User: What is the target, and where does the binder sit?

Expert: It is a Streptococcus sensor histidine kinase, possibly just one domain of it. The site combines an exposed strand, which pairs with the binder's first strand, and a neighbouring helical surface, which meets the binder's helix. All structures and outcomes here are computed by a model, with nothing measured in an assay.

User: The target sequence is MSVSLTYLSDILLTVDSSLDLDSLSPVTQSTLSMVLRELANNVIKHSKADSCQIRLSRNRGIILEFEDDGCGFKEVTGQELQSIRERLSLVDGDLEILSQSHPTIIRVHLKEGGKA

The starting minibinder is PRRRRFTFTIPISIFEDDDDGFYYDVEVEEEGDDDDERARRRMYPFLRPFFRDLARRRAREYRRRR

Folding the sequences together gives this model.
Amino acid sequence: MSVSLTYLSDILLTVDSSLDLDSLSPVTQSTLSMVLRELANNVIKHSKADSCQIRLSRNRGIILEFEDDGCGFKEVTGQELQSIRERLSLVDGDLEILSQSHPTIIRVHLKEGGKA
Amino acid sequence: PRRRRFTFTIPISIFEDDDDGFYYDVEVEEEGDDDDERARRRMYPFLRPFFRDLARRRAREYRRRR
Repeated sequence: MSVSLTYLSDILLTVDSSLDLDSLSPVTQSTLSMVLRELANNVIKHSKADSCQIRLSRNRGIILEFEDDGCGFKEVTGQELQSIRERLSLVDGDLEILSQSHPTIIRVHLKEGGKA
Repeated sequence: PRRRRFTFTIPISIFEDDDDGFYYDVEVEEEGDDDDERARRRMYPFLRPFFRDLARRRAREYRRRR
């Protein structure tokens, strides 16, 4: 029996960053990584060949914005984001839903100098 | 701080001999000048867990629909 490899699809991700990742504390980097992983596992539902965008910037702290213009987000509700909000509360961060659909836009804000 | 744009294309495949096997590869395109290589080398490892989780989700949805 031979091993076979089946191509499924492409995912296209665009990242716009005005941050130097090396300037971020380990706690901040870990928190941003956690937010992205929670989005992948718990918020992004659809798996068609989609595109999405991440924006990283500094504005009174650290801003991560996630935008789905086709990545197949499920309907975004407060309950689905609650685990992210709970993790953010540990570092005095917060999460806003800027747009629930077409596109879905989620913004995370981490304050600099907060307690780790 | 310099603005940088990274474009990642994540082609996802699945091994048919494996219950949960999957494969992905990442292609990176950058917009910017020649000194963006350092930023790219930092950005990819930072994003790698996210890519892996997306790939695993795509593979699970494929299997669930079969």

What happens if the binder's isoleucine 10 goes to glutamine and alanine 59 to glycine?

Expert: The candidate ranks far lower, with no reliable pose. Ile10 pairs its backbone with target Ile11, while helical Ala59 only grazes target Leu8. Glutamine may be too polar here, or glycine may loosen the helix.

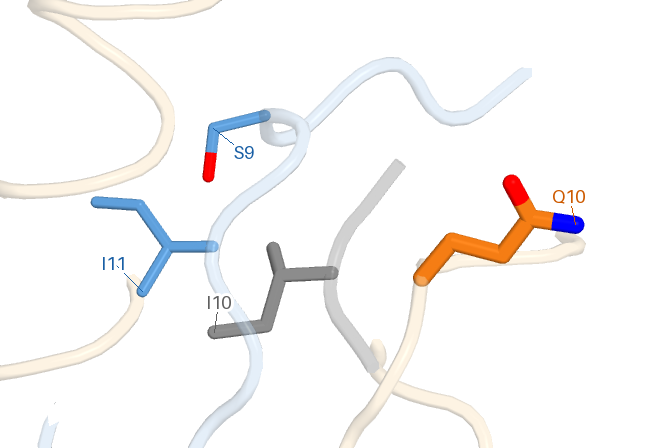
Isoleucine 10 to glutamine near target Ser9 and Ile11, with the old side chain gray, the new one orange and target residues blue. Here and below, any dashes link polar atoms that lie close in one sampled model; the text goes by what most predictions agree on, which may be fewer bonds.

User: What about isoleucine 14 to alanine and aspartate 19 to glutamate?

Expert: Predicted affinity decreases. Ala14 keeps the backbone hydrogen bond to target Thr6 and still touches Leu8, but presumably covers it less well. Loop position 19 has no steady target contact either way.

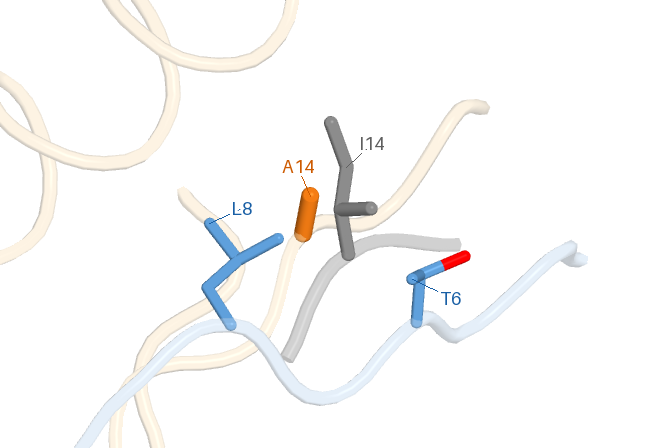
Isoleucine 14 to alanine near target Thr6 and Leu8.

User: Phenylalanine 6 to leucine, leucine 54 to alanine and arginine 57 to phenylalanine?

Expert: The modelled interface deteriorates sharply. On the strand, Leu6 loses the packing against target Val15. On the helix, Ala54 gives up target Ile11 and Ala40, keeping Ile44, while Phe57 still meets target Lys45. Lost hydrophobic packing is the likely cost.

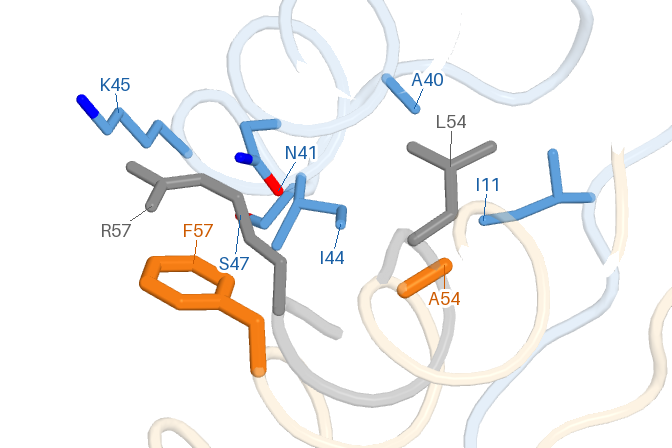
Arginine 57 to phenylalanine and leucine 54 to alanine near target Ile11, Ala40, Ile44 and Lys45.

User: Isoleucine 10 to proline and phenylalanine 15 to serine?

Expert: This one ranks lower. Proline has no amide hydrogen, and the backbone bond to target Ile11 disappears, as does binder Ile12's bond to target Leu8. Ser15 also loses the ring's packing on target Val3 and Leu5, though broken strand pairing seems the likelier cause.

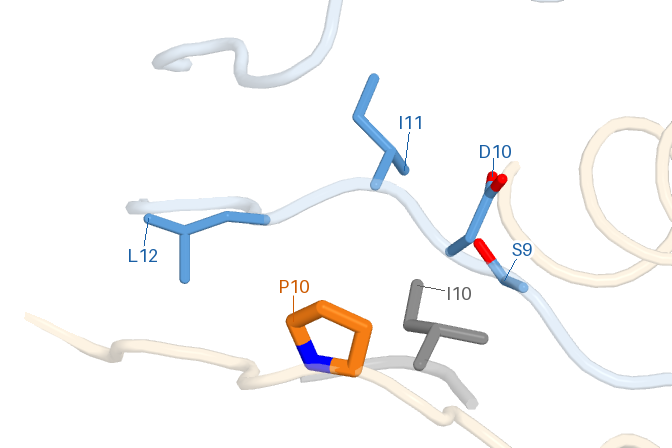
Isoleucine 10 to proline near target Ser9, Asp10, Ile11 and Leu12.

User: Proline 11 to arginine and isoleucine 14 to valine?

Expert: Predicted affinity increases, making this the running best. Arg11 forms a salt bridge with target Asp10, which proline hardly touches. The strand pairing also slides by two residues, so Val14 bonds to target Leu8 and Ser9 instead of Thr6. Both new residues suit a strand, and either could be responsible.

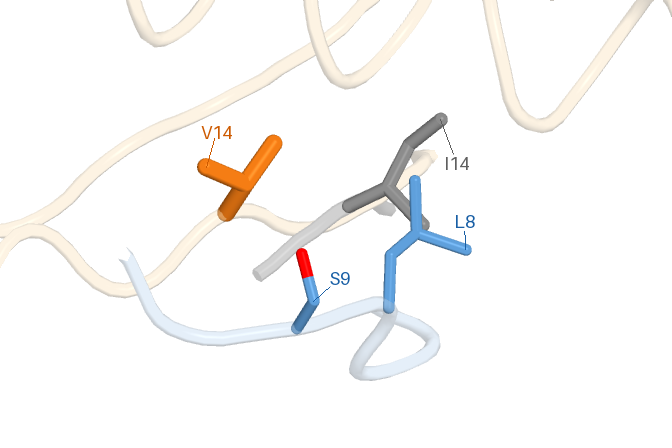
Isoleucine 14 to valine near target Leu8 and Ser9, with the old binder overlaid on the new pose.

User: From there, phenylalanine 15 to tyrosine and aspartate 34 to glycine?

Expert: The rank is essentially unchanged, so neither edit is kept. Tyrosine lies against target Leu5, Thr6 and Tyr7 just as phenylalanine does, and position 34 stays off the interface.

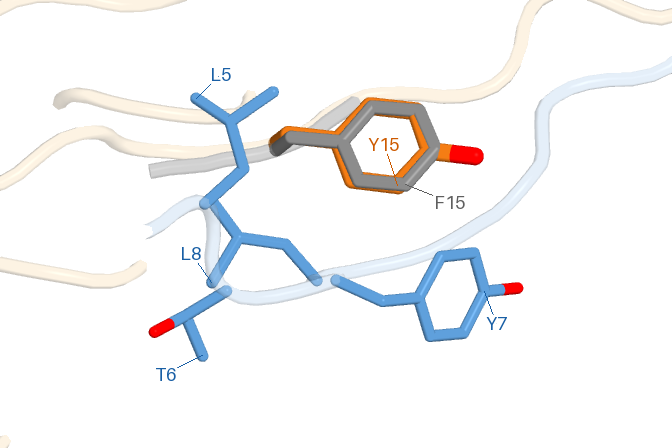
Phenylalanine 15 to tyrosine near target Leu5, Thr6, Tyr7 and Leu8.

User: Isoleucine 12 to glutamine and arginine 56 to histidine?

Expert: There is a large decrease in predicted affinity. The strand slips back to its starting alignment, with Gln12 bonding to target Leu8 and Ser9 instead of Ile11. His56 loses arginine's hydrogen bond to target Asn41. That loss may matter, as may placing a polar residue along a hydrophobic stretch.

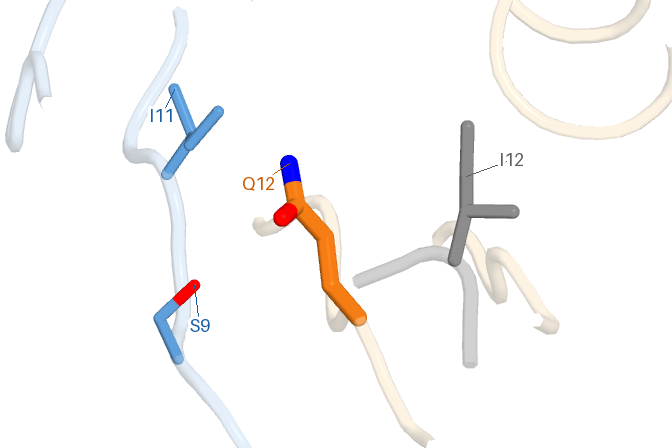
Isoleucine 12 to glutamine near target Ser9 and Ile11, with the old binder overlaid on the new pose.

User: Threonine 7 to leucine, tyrosine 23 to methionine and arginine 57 to phenylalanine?

Expert: It ranks level with the running best, which stays. Leu7 trades a hydrogen bond to target Asp16 for packing, and Met23 retains the contact with target Leu5. Phe57 loses a hydrogen bond to target Asn41 but adds packing on Ala40. This suggests it is not the main problem in the earlier triple edit.

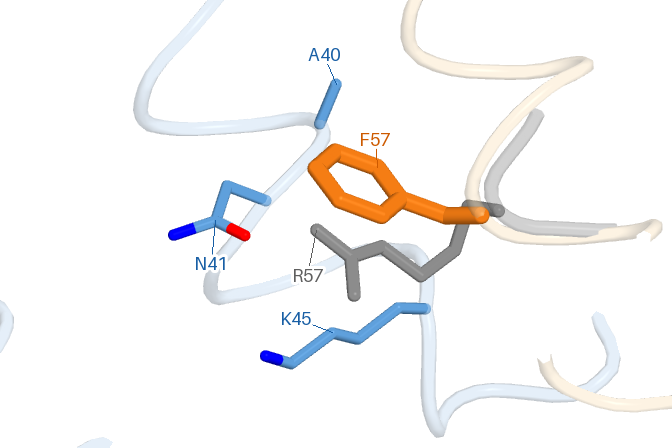
Arginine 57 to phenylalanine near target Ala40, Asn41 and Lys45.

User: Isoleucine 12 to tyrosine and phenylalanine 15 to lysine?

Expert: The modelled interface deteriorates. The strand again reverts to its starting alignment, with Tyr12 against target Leu8 and Ile11, and Lys15 leaving target Thr6 and Tyr7 for Val3 and Leu5. The contacts give no clear cause, though position 12 may prefer a compact, branched side chain.

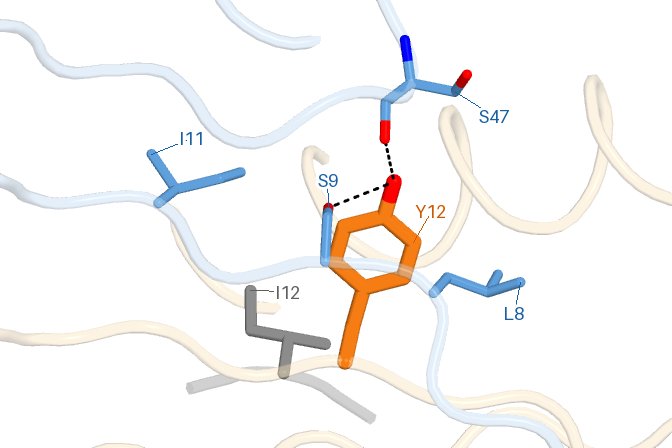
Isoleucine 12 to tyrosine near target Leu8, Ser9 and Ile11, with the old binder overlaid on the new pose.

User: Phenylalanine 46 to tyrosine and glutamate 61 to tyrosine?

Expert: This candidate ranks much lower. Phe46 sits among target Leu21, Leu32, Ser33 and Leu36. Tyrosine gains a hydrogen bond to target Gln29 but loses Leu32 and Leu36, and binder Phe50 loses packing too. The hydroxyl probably draws the ring out of this greasy patch. Position 61 merely loses a faint touch on target Lys48.

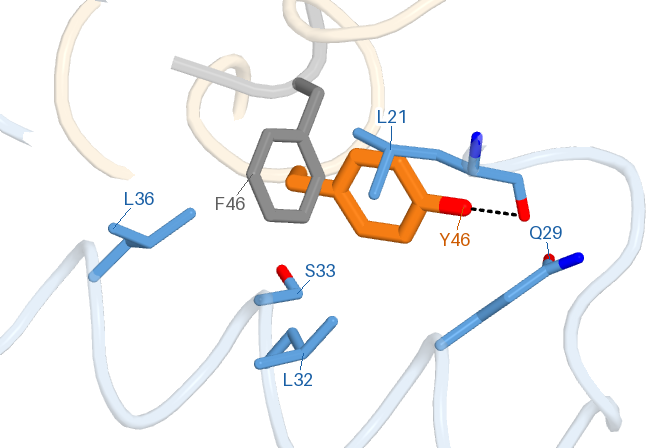
Phenylalanine 46 to tyrosine near target Leu21, Gln29, Leu32, Ser33 and Leu36.

User: Arginine 11 to glycine and arginine 57 to glutamate?

Expert: Predicted affinity holds steady, and the running best stands. Gly11 loses the salt bridge to target Asp10, and Glu57 gives up its grip on target Asn41 and Lys45. Neither arginine appears essential.

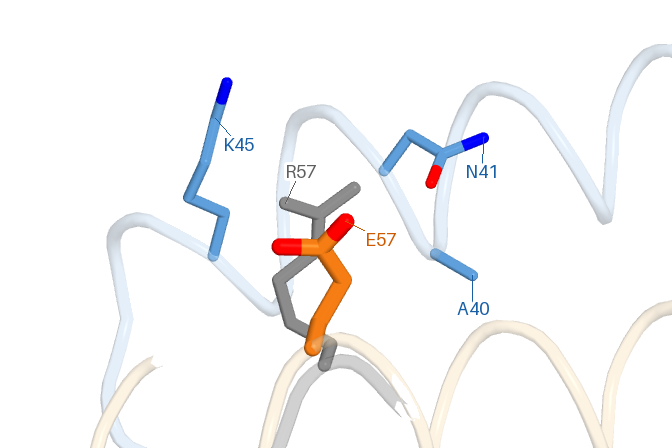
Arginine 57 to glutamate near target Ala40, Asn41 and Lys45.

User: Proline 1 to valine and arginine 57 to glutamine?

Expert: The rank hardly moves, so both are dropped. The binder's first residue makes no lasting contact. Gln57 still hydrogen-bonds to target Asn41 but leaves Lys45, further evidence of a tolerant position.

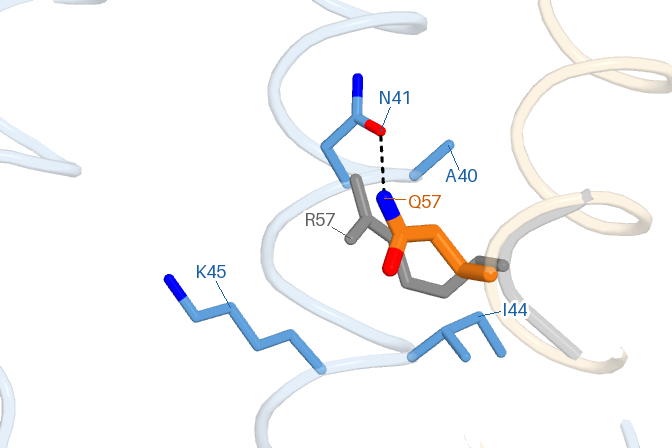
Arginine 57 to glutamine near target Ala40, Asn41, Ile44 and Lys45.

User: Arginine 11 to histidine and phenylalanine 46 to serine?

Expert: The modelled interface deteriorates severely, leaving no dependable pose. Since position 11 tolerates even glycine, suspicion falls on Ser46, which is too small and polar to replace a ring among the target's leucines.

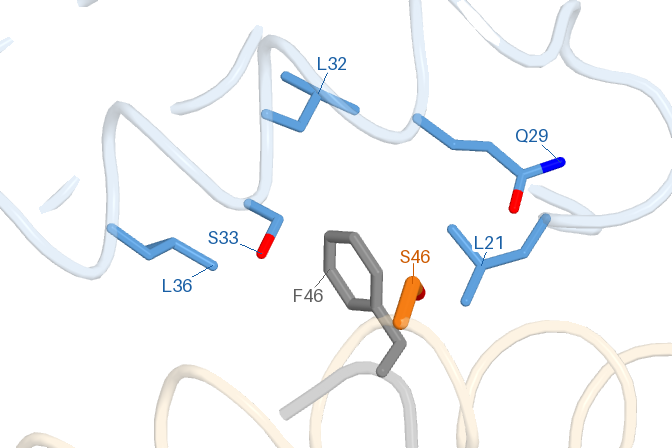
Phenylalanine 46 to serine near target Leu21, Leu32 and Leu36, with the variant overlaid on the earlier pose.

User: Phenylalanine 15 to arginine and leucine 47 to lysine?

Expert: It ranks far lower, and the model cannot place it with confidence. Arg15 replaces the ring lying along target Leu5 to Tyr7. Helical Leu47 only brushes target Val15, Leu36 and Ile54, but lysine there may bury a charge among hydrophobic residues.

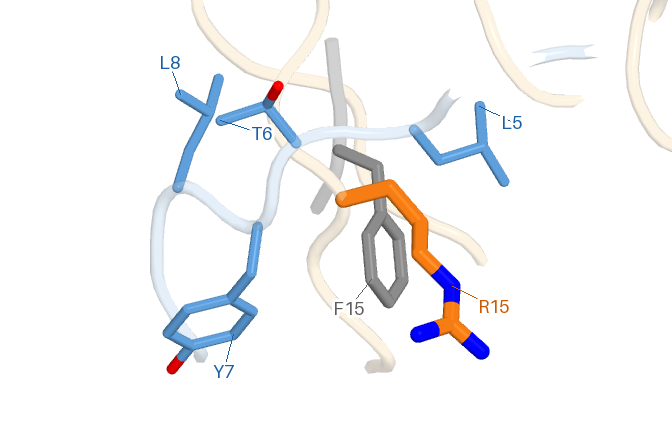
Phenylalanine 15 to arginine near target Leu5, Thr6, Tyr7 and Leu8, with the variant overlaid on the earlier pose.

User: Tyrosine 24 to phenylalanine and phenylalanine 51 to isoleucine?

Expert: The modelled interface improves, and this becomes the running best. Ile51 packs against target Leu13 as phenylalanine does, and position 24, on the second strand, has no steady target contact. Binder Thr9 and Ile12 gain packing on target Leu12 and Ile11, but other contacts vanish, so the reason is unclear.

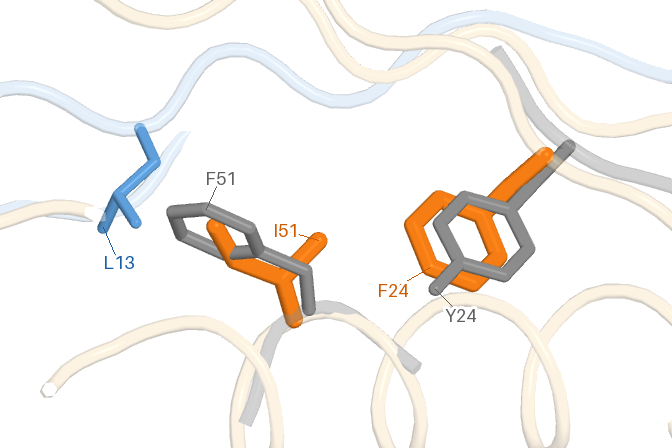
Phenylalanine 51 to isoleucine and tyrosine 24 to phenylalanine, with target Leu13.

User: On that design, arginine 3 to isoleucine, phenylalanine 15 to aspartate and valine 28 to isoleucine?

Expert: Predicted affinity increases, and all three are carried forward. Ile3, in a loop, packs against target Asp16, where arginine only skims Ser18. Asp15 largely lets go of target Leu5 to Tyr7, and Ile28 stays off the interface. The strand returns to its starting alignment, so neither the shifted pairing nor a ring at position 15 seems necessary. No single edit can be credited.

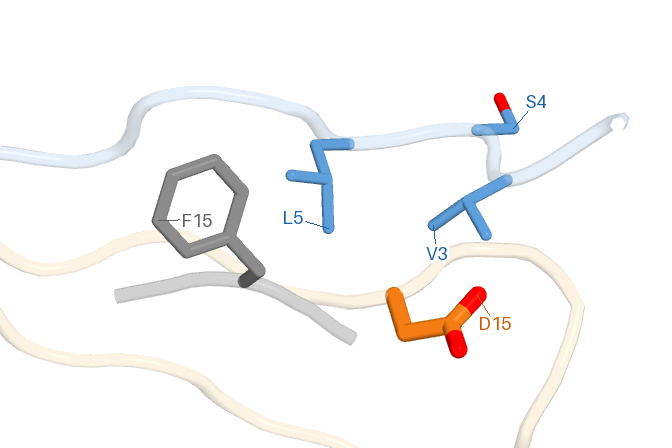
Phenylalanine 15 to aspartate near target Val3, Ser4 and Leu5, with the old binder overlaid on the new pose.

User: Which design is best overall?

Expert: That last candidate, which ranks far higher than the start and has a confidently predicted interface: PRIRRFTFTIRISVDEDDDDGFYFDVEIEEEGDDDDERARRRMYPFLRPFIRDLARRRAREYRRRR

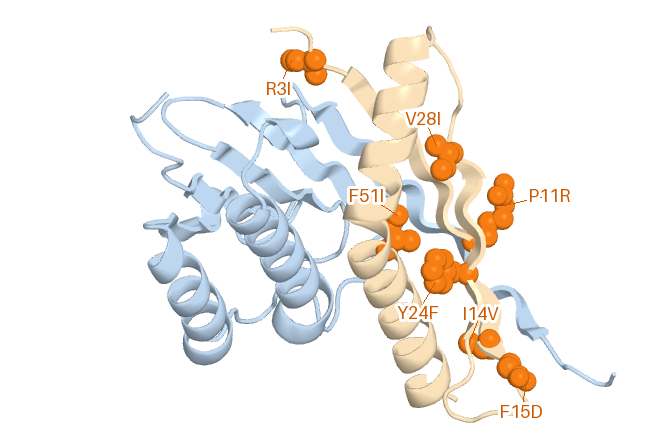
The whole final complex, with the target pale blue, the binder pale orange and side chains that differ from the start as orange spheres.

User: What does this target want from a binder?

Expert: The predictions favor an unbroken strand paired along target Ser4 to Ser17. It carries hydrophobic side chains: Phe6 and Phe8 against target Val15 and Leu13, Ile10 and Ile12 against target Ile11, and valine or isoleucine at 14 against target Leu8.

On the helix, they favor Phe46 in the target's leucine patch, Phe50 against target Leu36 and Phe66, and aliphatic residues at 47, 51 and 54. At the polar rim, binder Arg42 and Asp53 form salt bridges with target Asp22 and Arg37, and binder Arg56 bonds to target Asn41. Binder positions 11, 15 and 57 appear more forgiving.

Because every candidate combines edits, the cautions are inferences: avoid proline in the paired strand, polar residues at binder positions 10, 12 and 46, a charge at 47, and trimming 14 or 54 to alanine.